# Tuning a minibinder against a bacterial 5'-nucleotidase

The target is a 5'-nucleotidase from Gammaproteobacteria, possibly just one domain of it. The site is an exposed strand edge flanked by helices and hydrophobic patches, and our 73-residue minibinder lays its first strand alongside that edge.

Target sequence: MLVIGITSRALFDLDDSHKIFEDQGLEAYREYQISNENKTLNPGQAFPLVTKLLDLNKELKGEKSVEVVLLSRNSADTGLRIFNSIEHHNLDIKRAAFCGGSSPHTYAKSFGAHLFLSTEFSDCKLALKSGVAAARIFLQGLQKQETVN

Starting binder: QREIVDLFVNENVPPGNREAPRRLIEILAGSSRRVRVESRVVEEDGVRTEVYDFPGLTIRVRTIDPALLRRLQ

The predicted pose of the binder on its target:
């Protein structure tokens, strides 16, 4: 079974909340995410790939071929919105690390991830440096400059 | 829209896990048994890349050493 670790921002569109974090800091981000915990997040850039992989588990007889696990910078309280969105979208994601601001690649090995998937090349560099194969995903023709998460 | 996935492996990755890109390709190819999956090799900035095209998805397998990774920043 191939285990893929994915960041929250790759799975869901977190642009609005990320801007609040950048402009106003952690406490404003925390308040925003908690007050919006029942507002379902829209698909991020990796959402189509994740859906395809999880659907393959339904098509293949017997055993799961892929597991997707969430490796998130969010804490457990800000992570509630992420979990609620996973449930609303009916994604078969059962394991998550909420890193509380720590870089999520640090949990990739303990979760048995064979690949660490992010939209940010800087995340991929950190994963490779720590000994985890990395995946960067983007939409064709929409390559943006690398941003700080 | 077409998704592009760049897969990266280097010498820091344990030998048993360096096949993760191949395993992903095989899983995706297995779901498309009626469609042959072709690979092509391209060179970009001195980096040899294997490219695999699937419906709505392109996977590029990039083997990167640390010196090249710093150059690609």
């Amino acid at each position: 079974m191939l285990v893929i670790g994915i960041t929250s921002r790759a799975l869901f569109d977190l642009d609005d909340s990320h801007k609040i974090f950048e402009d106003q800091g952690l406490e404003a981000y925390r308040e925003y995410q908690i007050s919006n915990e029942n507002k379902t997040l829209n698909p991020g850039q990796a959402f189509p790939l994740v859906t395809k992989l999880l659907d393959l588990n339904k098509e293949l007889k017997g055993e799961k071929s892929v597991e997707v696990v969430l490796l998130s910078r969010n804490s457990a309280d800000t992570g509630l919105r992420i979990f609620n969105s996973i449930e609303h979208h009916n994604l078969d994601i059962k394991r998550a690390a909420f890193c509380g601001g720590s870089s999520p690649h640090t949990y990739a090995k303990s979760f048995g991830a064979h690949l660490f998937l992010s939209t940010e090349f800087s995340d991929c560099k950190l994963a490779l440096k720590s000994g985890v194969a990395a995946a960067r995903i983007f939409l064709q023709g929409l390559q943006k400059q690398e941003t700080v998460n | 829209q077409r998704e592009i996935v760049d897969l990266f492996v280097n010498e820091n990755v344990p030998p048993g896990n360096r096949e993760a890109p191949r395993r992903l390709i095989e899983i995706l190819a297995g779901s498309s048994r009626r469609v042959r999956v072709e690979s092509r090799v391209v060179e970009e900035d001195g980096v040899r890349t294997e490219v695999y095209d699937f419906p709505g998805l392109t996977i590029r397998v990039r083997t990167i050493d640390p010196a090249l990774l710093r150059r690609l920043q």

Every structure and effect on binding here is a computer prediction, not a measurement. Each variant mutates the incumbent, the best binder so far, and is compared with it.

## 1. Does V13L help or hurt?

Binder loop residue V13 rests on target G131, V132 and A133. The prediction is neither, so the starting design stays. Leucine covers the same patch, suggesting room for a larger hydrophobe but little reward.

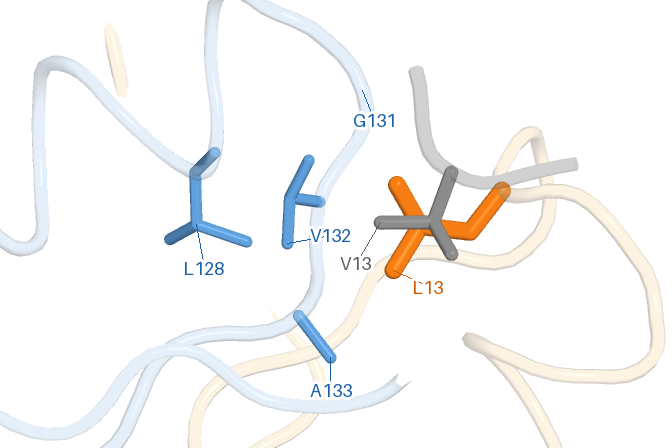
V13L beside target L128 and G131–A133, with the old side chain gray, the new one orange and target residues blue. Dashes in these pictures mark polar contacts in a single prediction; the text follows the consensus of the predictions, so the two can differ.

## 2. Is E3K+V13I worth making?

E3, in the binder's first strand, touches target P48 and L49, hydrogen-bonding to the latter's backbone; V13 covers target G131–A133. Not for binding: no change is expected. Lysine switches to target Q45 and L139, while isoleucine keeps valine's partners.

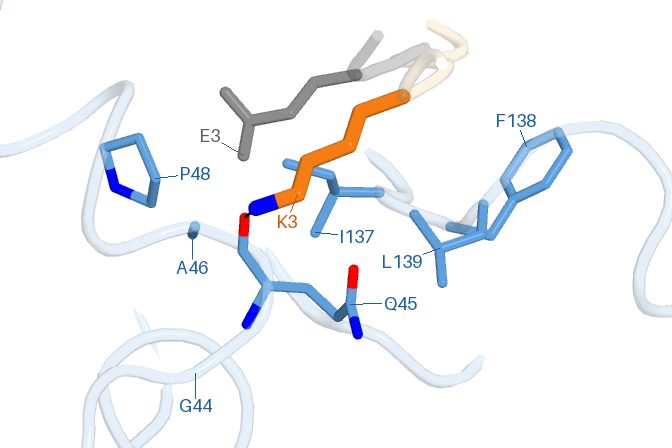
E3K near target Q45, P48 and L139.

## 3. Does L57I sacrifice binding strength?

L57, in the binder's fourth strand, leans on target L49. No, predicted strength is preserved. Isoleucine keeps that contact and adds target K52, so either branching pattern seems to fit.

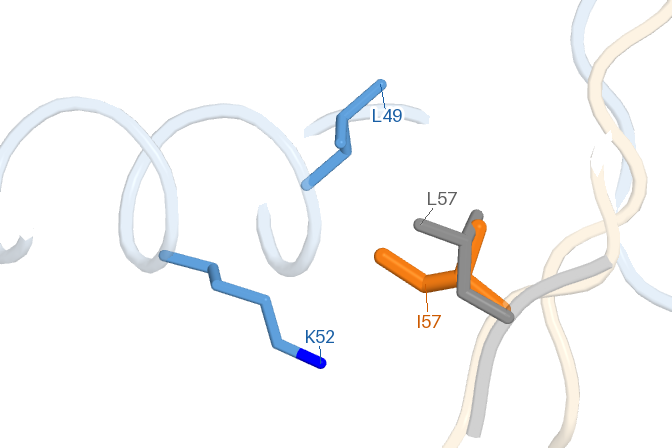
L57I with target L49 and K52.

## 4. Does L24M help or hurt?

L24, in the binder's first helix, nestles against target L2, L53 and L115. Neither, by the model's estimate. Flexible methionine trades target L53 for L49, apparently an even exchange among leucines.

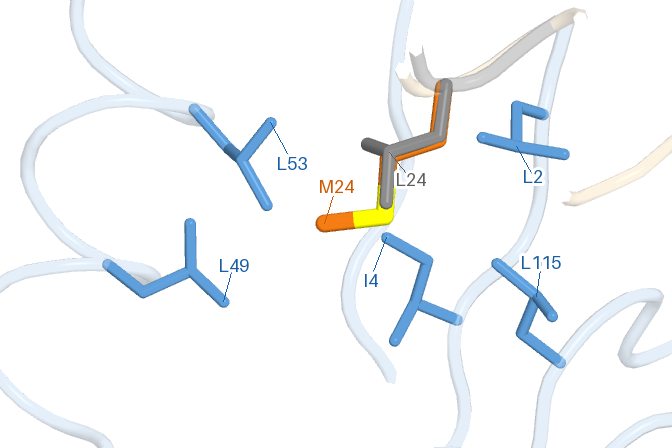
L24M among target L2, L49, L53 and L115.

## 5. Is L7I worth a try?

L7, in the binder's first strand, contacts target A135. Binding is not expected to change. Isoleucine only grazes that area, suggesting that a snug fit here is optional.

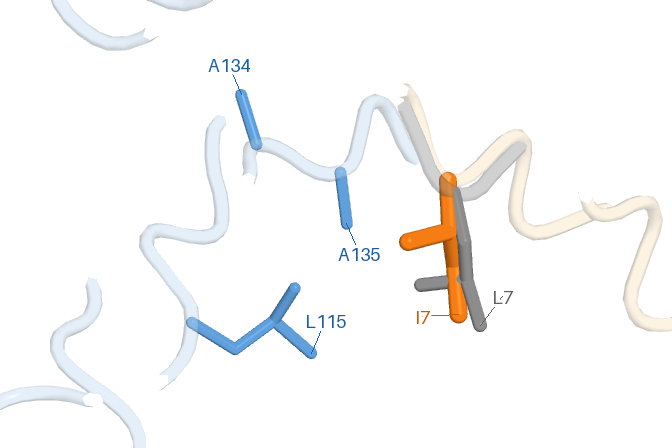
L7I near target L115, A134 and A135.

## 6. Does E3S+F8A cost binding strength?

Binder E3 touches target P48 and L49. F8, along the same strand, meets target F121, C124, L128 and A134, pairing backbones with A134. No, modelled strength holds. Serine makes little contact, but alanine keeps target L128 and the backbone hydrogen bond, which may matter more than the ring.

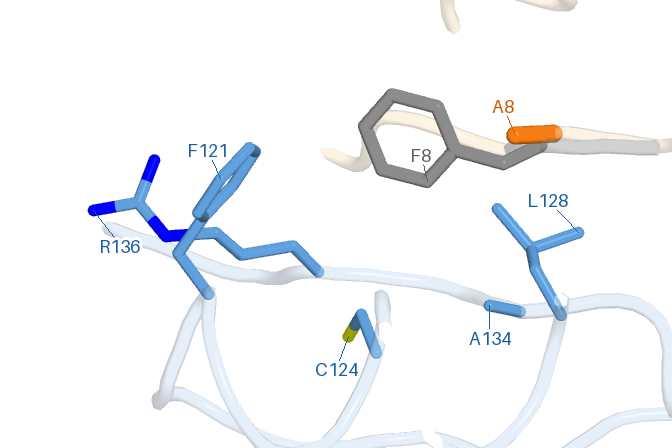
F8A facing target F121, C124, L128 and A134.

## 7. Does Q73N help or hurt?

Q73, the binder's last residue, touches target K125. Neither, the model says. The shorter asparagine finds no lasting partner, so the original contact probably contributes little.

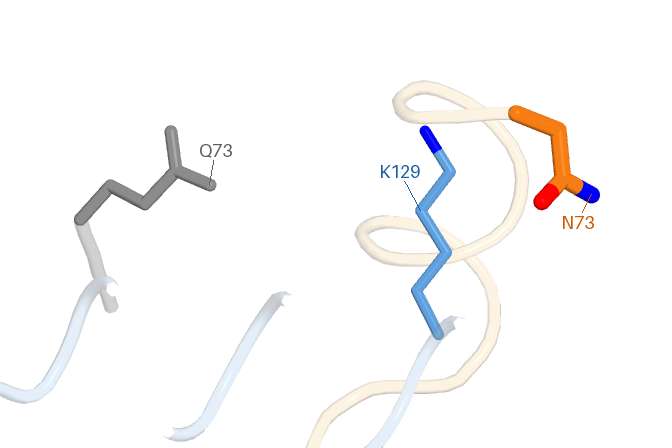
Q73N near target K129, with the old binder overlaid on the new pose.

## 8. Is F8Y+N17S worth making?

Binder F8 sits against target F121, C124, L128 and A134, while N17, in the first helix, just brushes target H114. Probably, yes. A gain in binding is predicted, and this variant becomes the incumbent.

Tyrosine keeps target F121 and the backbone bond to A134, and adds a hydrogen bond to target E146. Serine hydrogen-bonds to the backbone of target H114 and A133, plausibly pinning the helix down. Either mutation, or both, could be responsible.

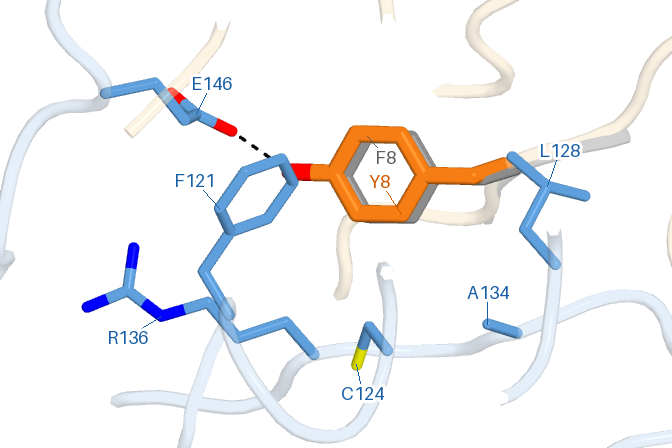
F8Y with target F121, A134 and E146.

## 9. Does P14A+R71K sacrifice binding strength?

Binder loop residue P14 touches target G131. R71, in the second helix, contacts target V148 and pairs backbones with N149. Yes, predicted strength drops, and the incumbent stays. Alanine leaves target G131, and lysine makes no stable contact. A floppier loop or a released target tail could explain the loss.

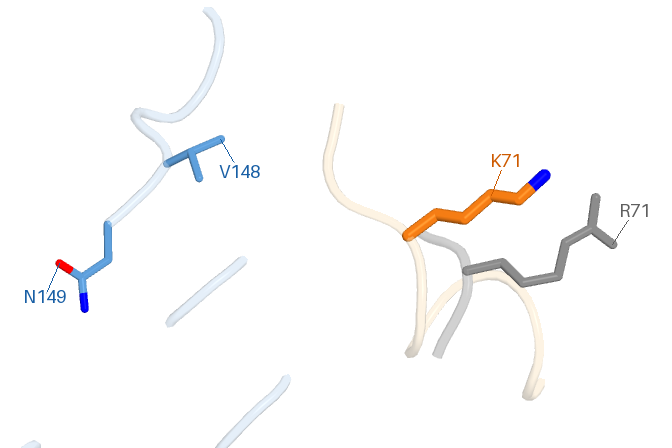
R71K near target V148 and N149.

## 10. Does V9I+R23Y help or hurt?

Binder strand residue V9 contacts target A133. R23, in the first helix, lies against target L2 and hydrogen-bonds to the backbone of M1. It hurts predicted binding badly. Neither replacement holds on to the target, and binder S17 loses its bond to target A133. Tyrosine may lack arginine's flexible reach, or isoleucine may fit poorly; the pair cannot tell us which.

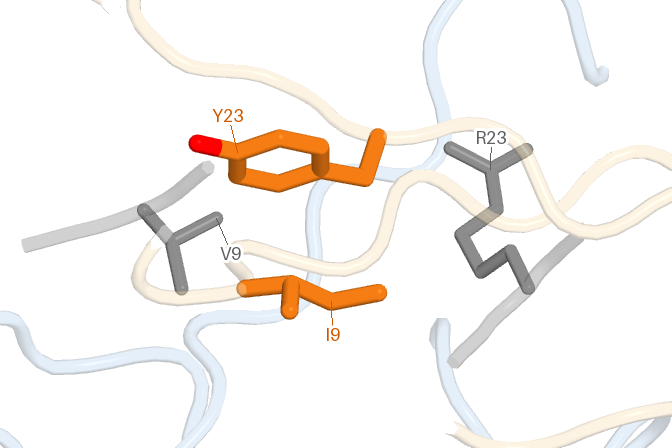
R23Y and V9I, with the old binder overlaid on the new pose.

## 11. Is D6E worth a try?

D6, in the binder's first strand, pairs backbones with target R136, touches F138 and sits near the like-charged E146. Probably, yes. Binding is predicted to improve, making this the new incumbent.

Glutamate keeps only the backbone bond. The charge conflict disappears, though so do favorable links to target E146, and binder Y8 settles against target A134 and R136. Glutamate generally suits strands better than aspartate, which may help seat this one.

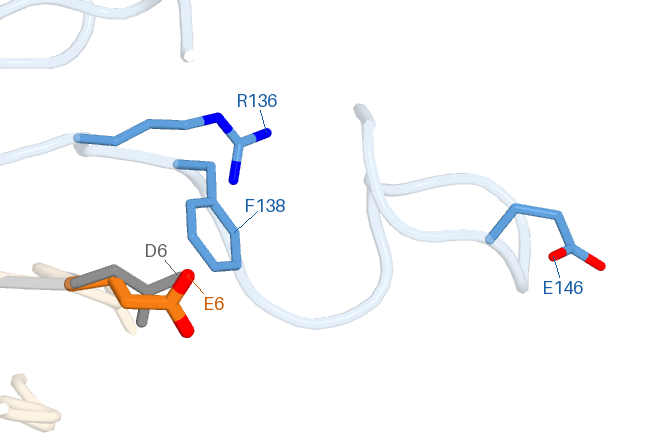
D6E with target R136, F138 and E146.

## 12. Does S31D cost binding strength?

Binder loop residue S31 has no persistent target contact in the incumbent. No, strength is expected to hold. Aspartate also stays clear, presumably leaving its charge in water.

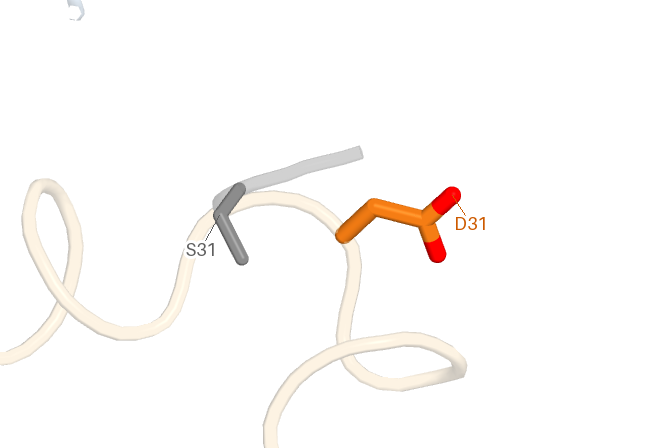
S31D, with the old binder overlaid on the new pose.

## 13. Does E6D+Q73N help or hurt?

Binder E6 pairs backbones with target R136, and Q73 skims target K125. It hurts, according to the prediction. Both replacements keep those contacts, but binder Y8 slips off target C124, A134 and R136. Since Q73N alone was neutral earlier, aspartate is the likelier cause.

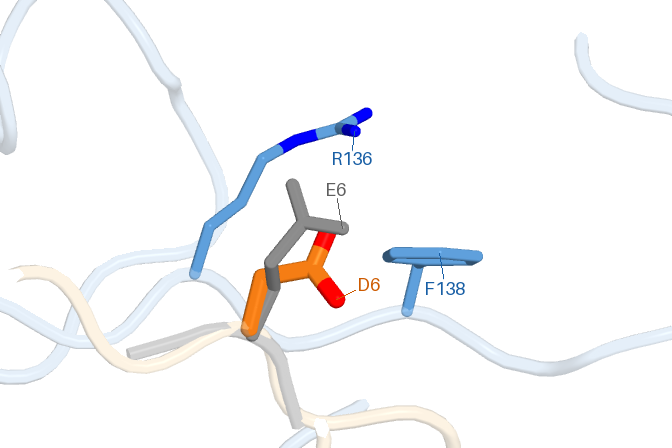
E6D beside target R136 and F138.

## 14. Is V13L+A20S worth making?

Binder V13 covers target G131–A133, and A20, in the first helix, touches target H114. Not for binding: the model sees no real change. Leucine adds target L128 and serine bonds to the backbone of target H114, but binder L7, N10 and P14 lose contacts, perhaps cancelling any benefit.

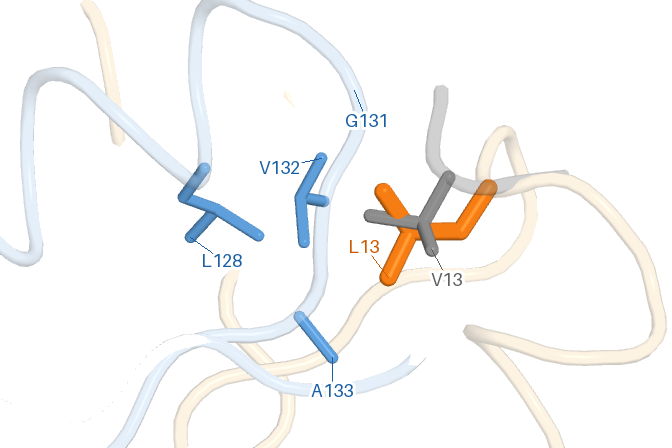
V13L with target L128 and G131–A133.

## 15. Does V5N sacrifice binding strength?

V5, in the binder's first strand, presses on target I137. Yes, computed strength falls. Asparagine barely reaches its surroundings, including target L49, L117 and I137. A polar amide probably suits this greasy spot poorly, and asparagine is also a weaker strand former than valine.

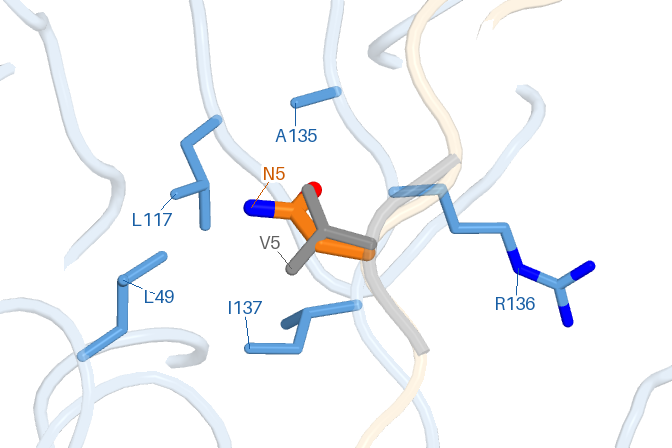
V5N near target L49, L117 and I137.

## 16. Does E3L+E6D help or hurt?

Binder E3 now only skims the target around P48 and I137, while E6 pairs backbones with target R136. It hurts modelled binding. Leucine gains target I137 and aspartate touches target F138, yet binder Y8 again loses target A134 and R136. That echo points to E6D, though E3L is untested alone.

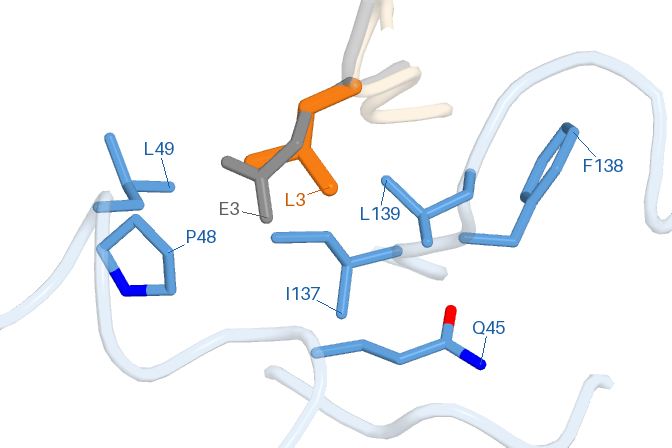
E3L near target P48, L49 and I137.

## 17. Is Y8P+L69Y worth a try?

Binder Y8 contacts target F121, C124, A134 and R136, pairing backbones with A134. L69, in the second helix, meets target K125, L128 and K129. Probably not; binding is predicted to fall steeply.

Proline loses the backbone bond and nearly all contact, while Y69 trades target K129 for F121. Proline has no backbone NH to donate, so broken strand pairing is the likely culprit, though L69Y may contribute.

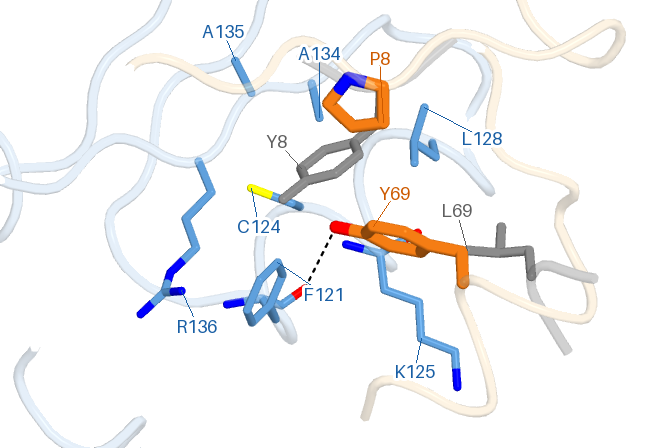
Y8P and L69Y with target F121, K125, L128 and A134.

## 18. Does N10K cost binding strength?

N10, in the loop after the binder's first strand, touches target L128. Yes, predicted strength falls sharply. Lysine keeps target L128 and even bonds to its backbone, but binder V13 loses target G131 and V132, and Y8 no longer rests against target A134. Asparagine may support a loop shape that lysine disturbs.

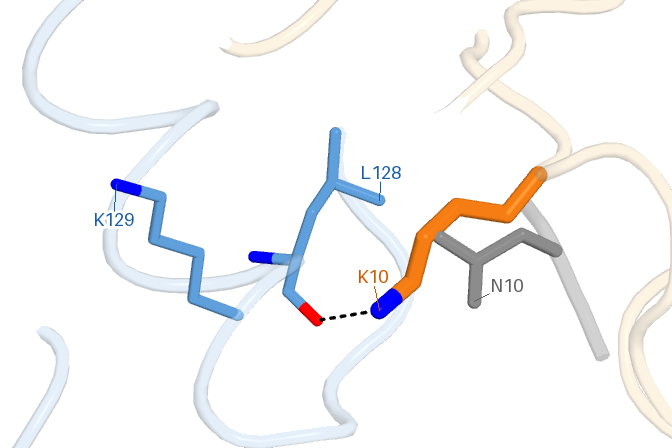
N10K beside target L128 and K129.

## What this target wants

The best design carries D6E+F8Y+N17S. Its interface is confidently modelled, and it is predicted to bind better than the start.

Final binder: QREIVELYVNENVPPGSREAPRRLIEILAGSSRRVRVESRVVEEDGVRTEVYDFPGLTIRVRTIDPALLRRLQ

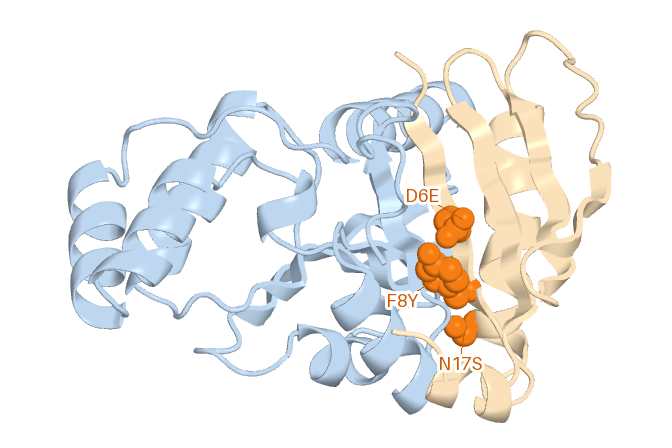
The final complex, with the target pale blue, the binder pale orange and the changed side chains as orange spheres.

Above all, the predictions favor an unbroken edge strand, with binder positions 2, 4, 6 and 8 pairing backbones with target Q140, F138, R136 and A134. Along it, they prefer a hydrophobe at 5 against target I137 and glutamate over aspartate at 6. Tyrosine at 8 is favored together with serine at 17, which bonds to the target backbone.

Hydrophobic binder residues 13, 24, 27, 28 and 69 cover the flanking patches. Similar side chains are tolerated at 7, 13, 24 and 57, and positions 31 and 73 look forgiving.

The predictions argue against asparagine at 5, lysine at 10 and, most likely, proline at 8. Binder V9, P14, R23 and R71 are best kept too, although the evidence for them comes only from paired mutations.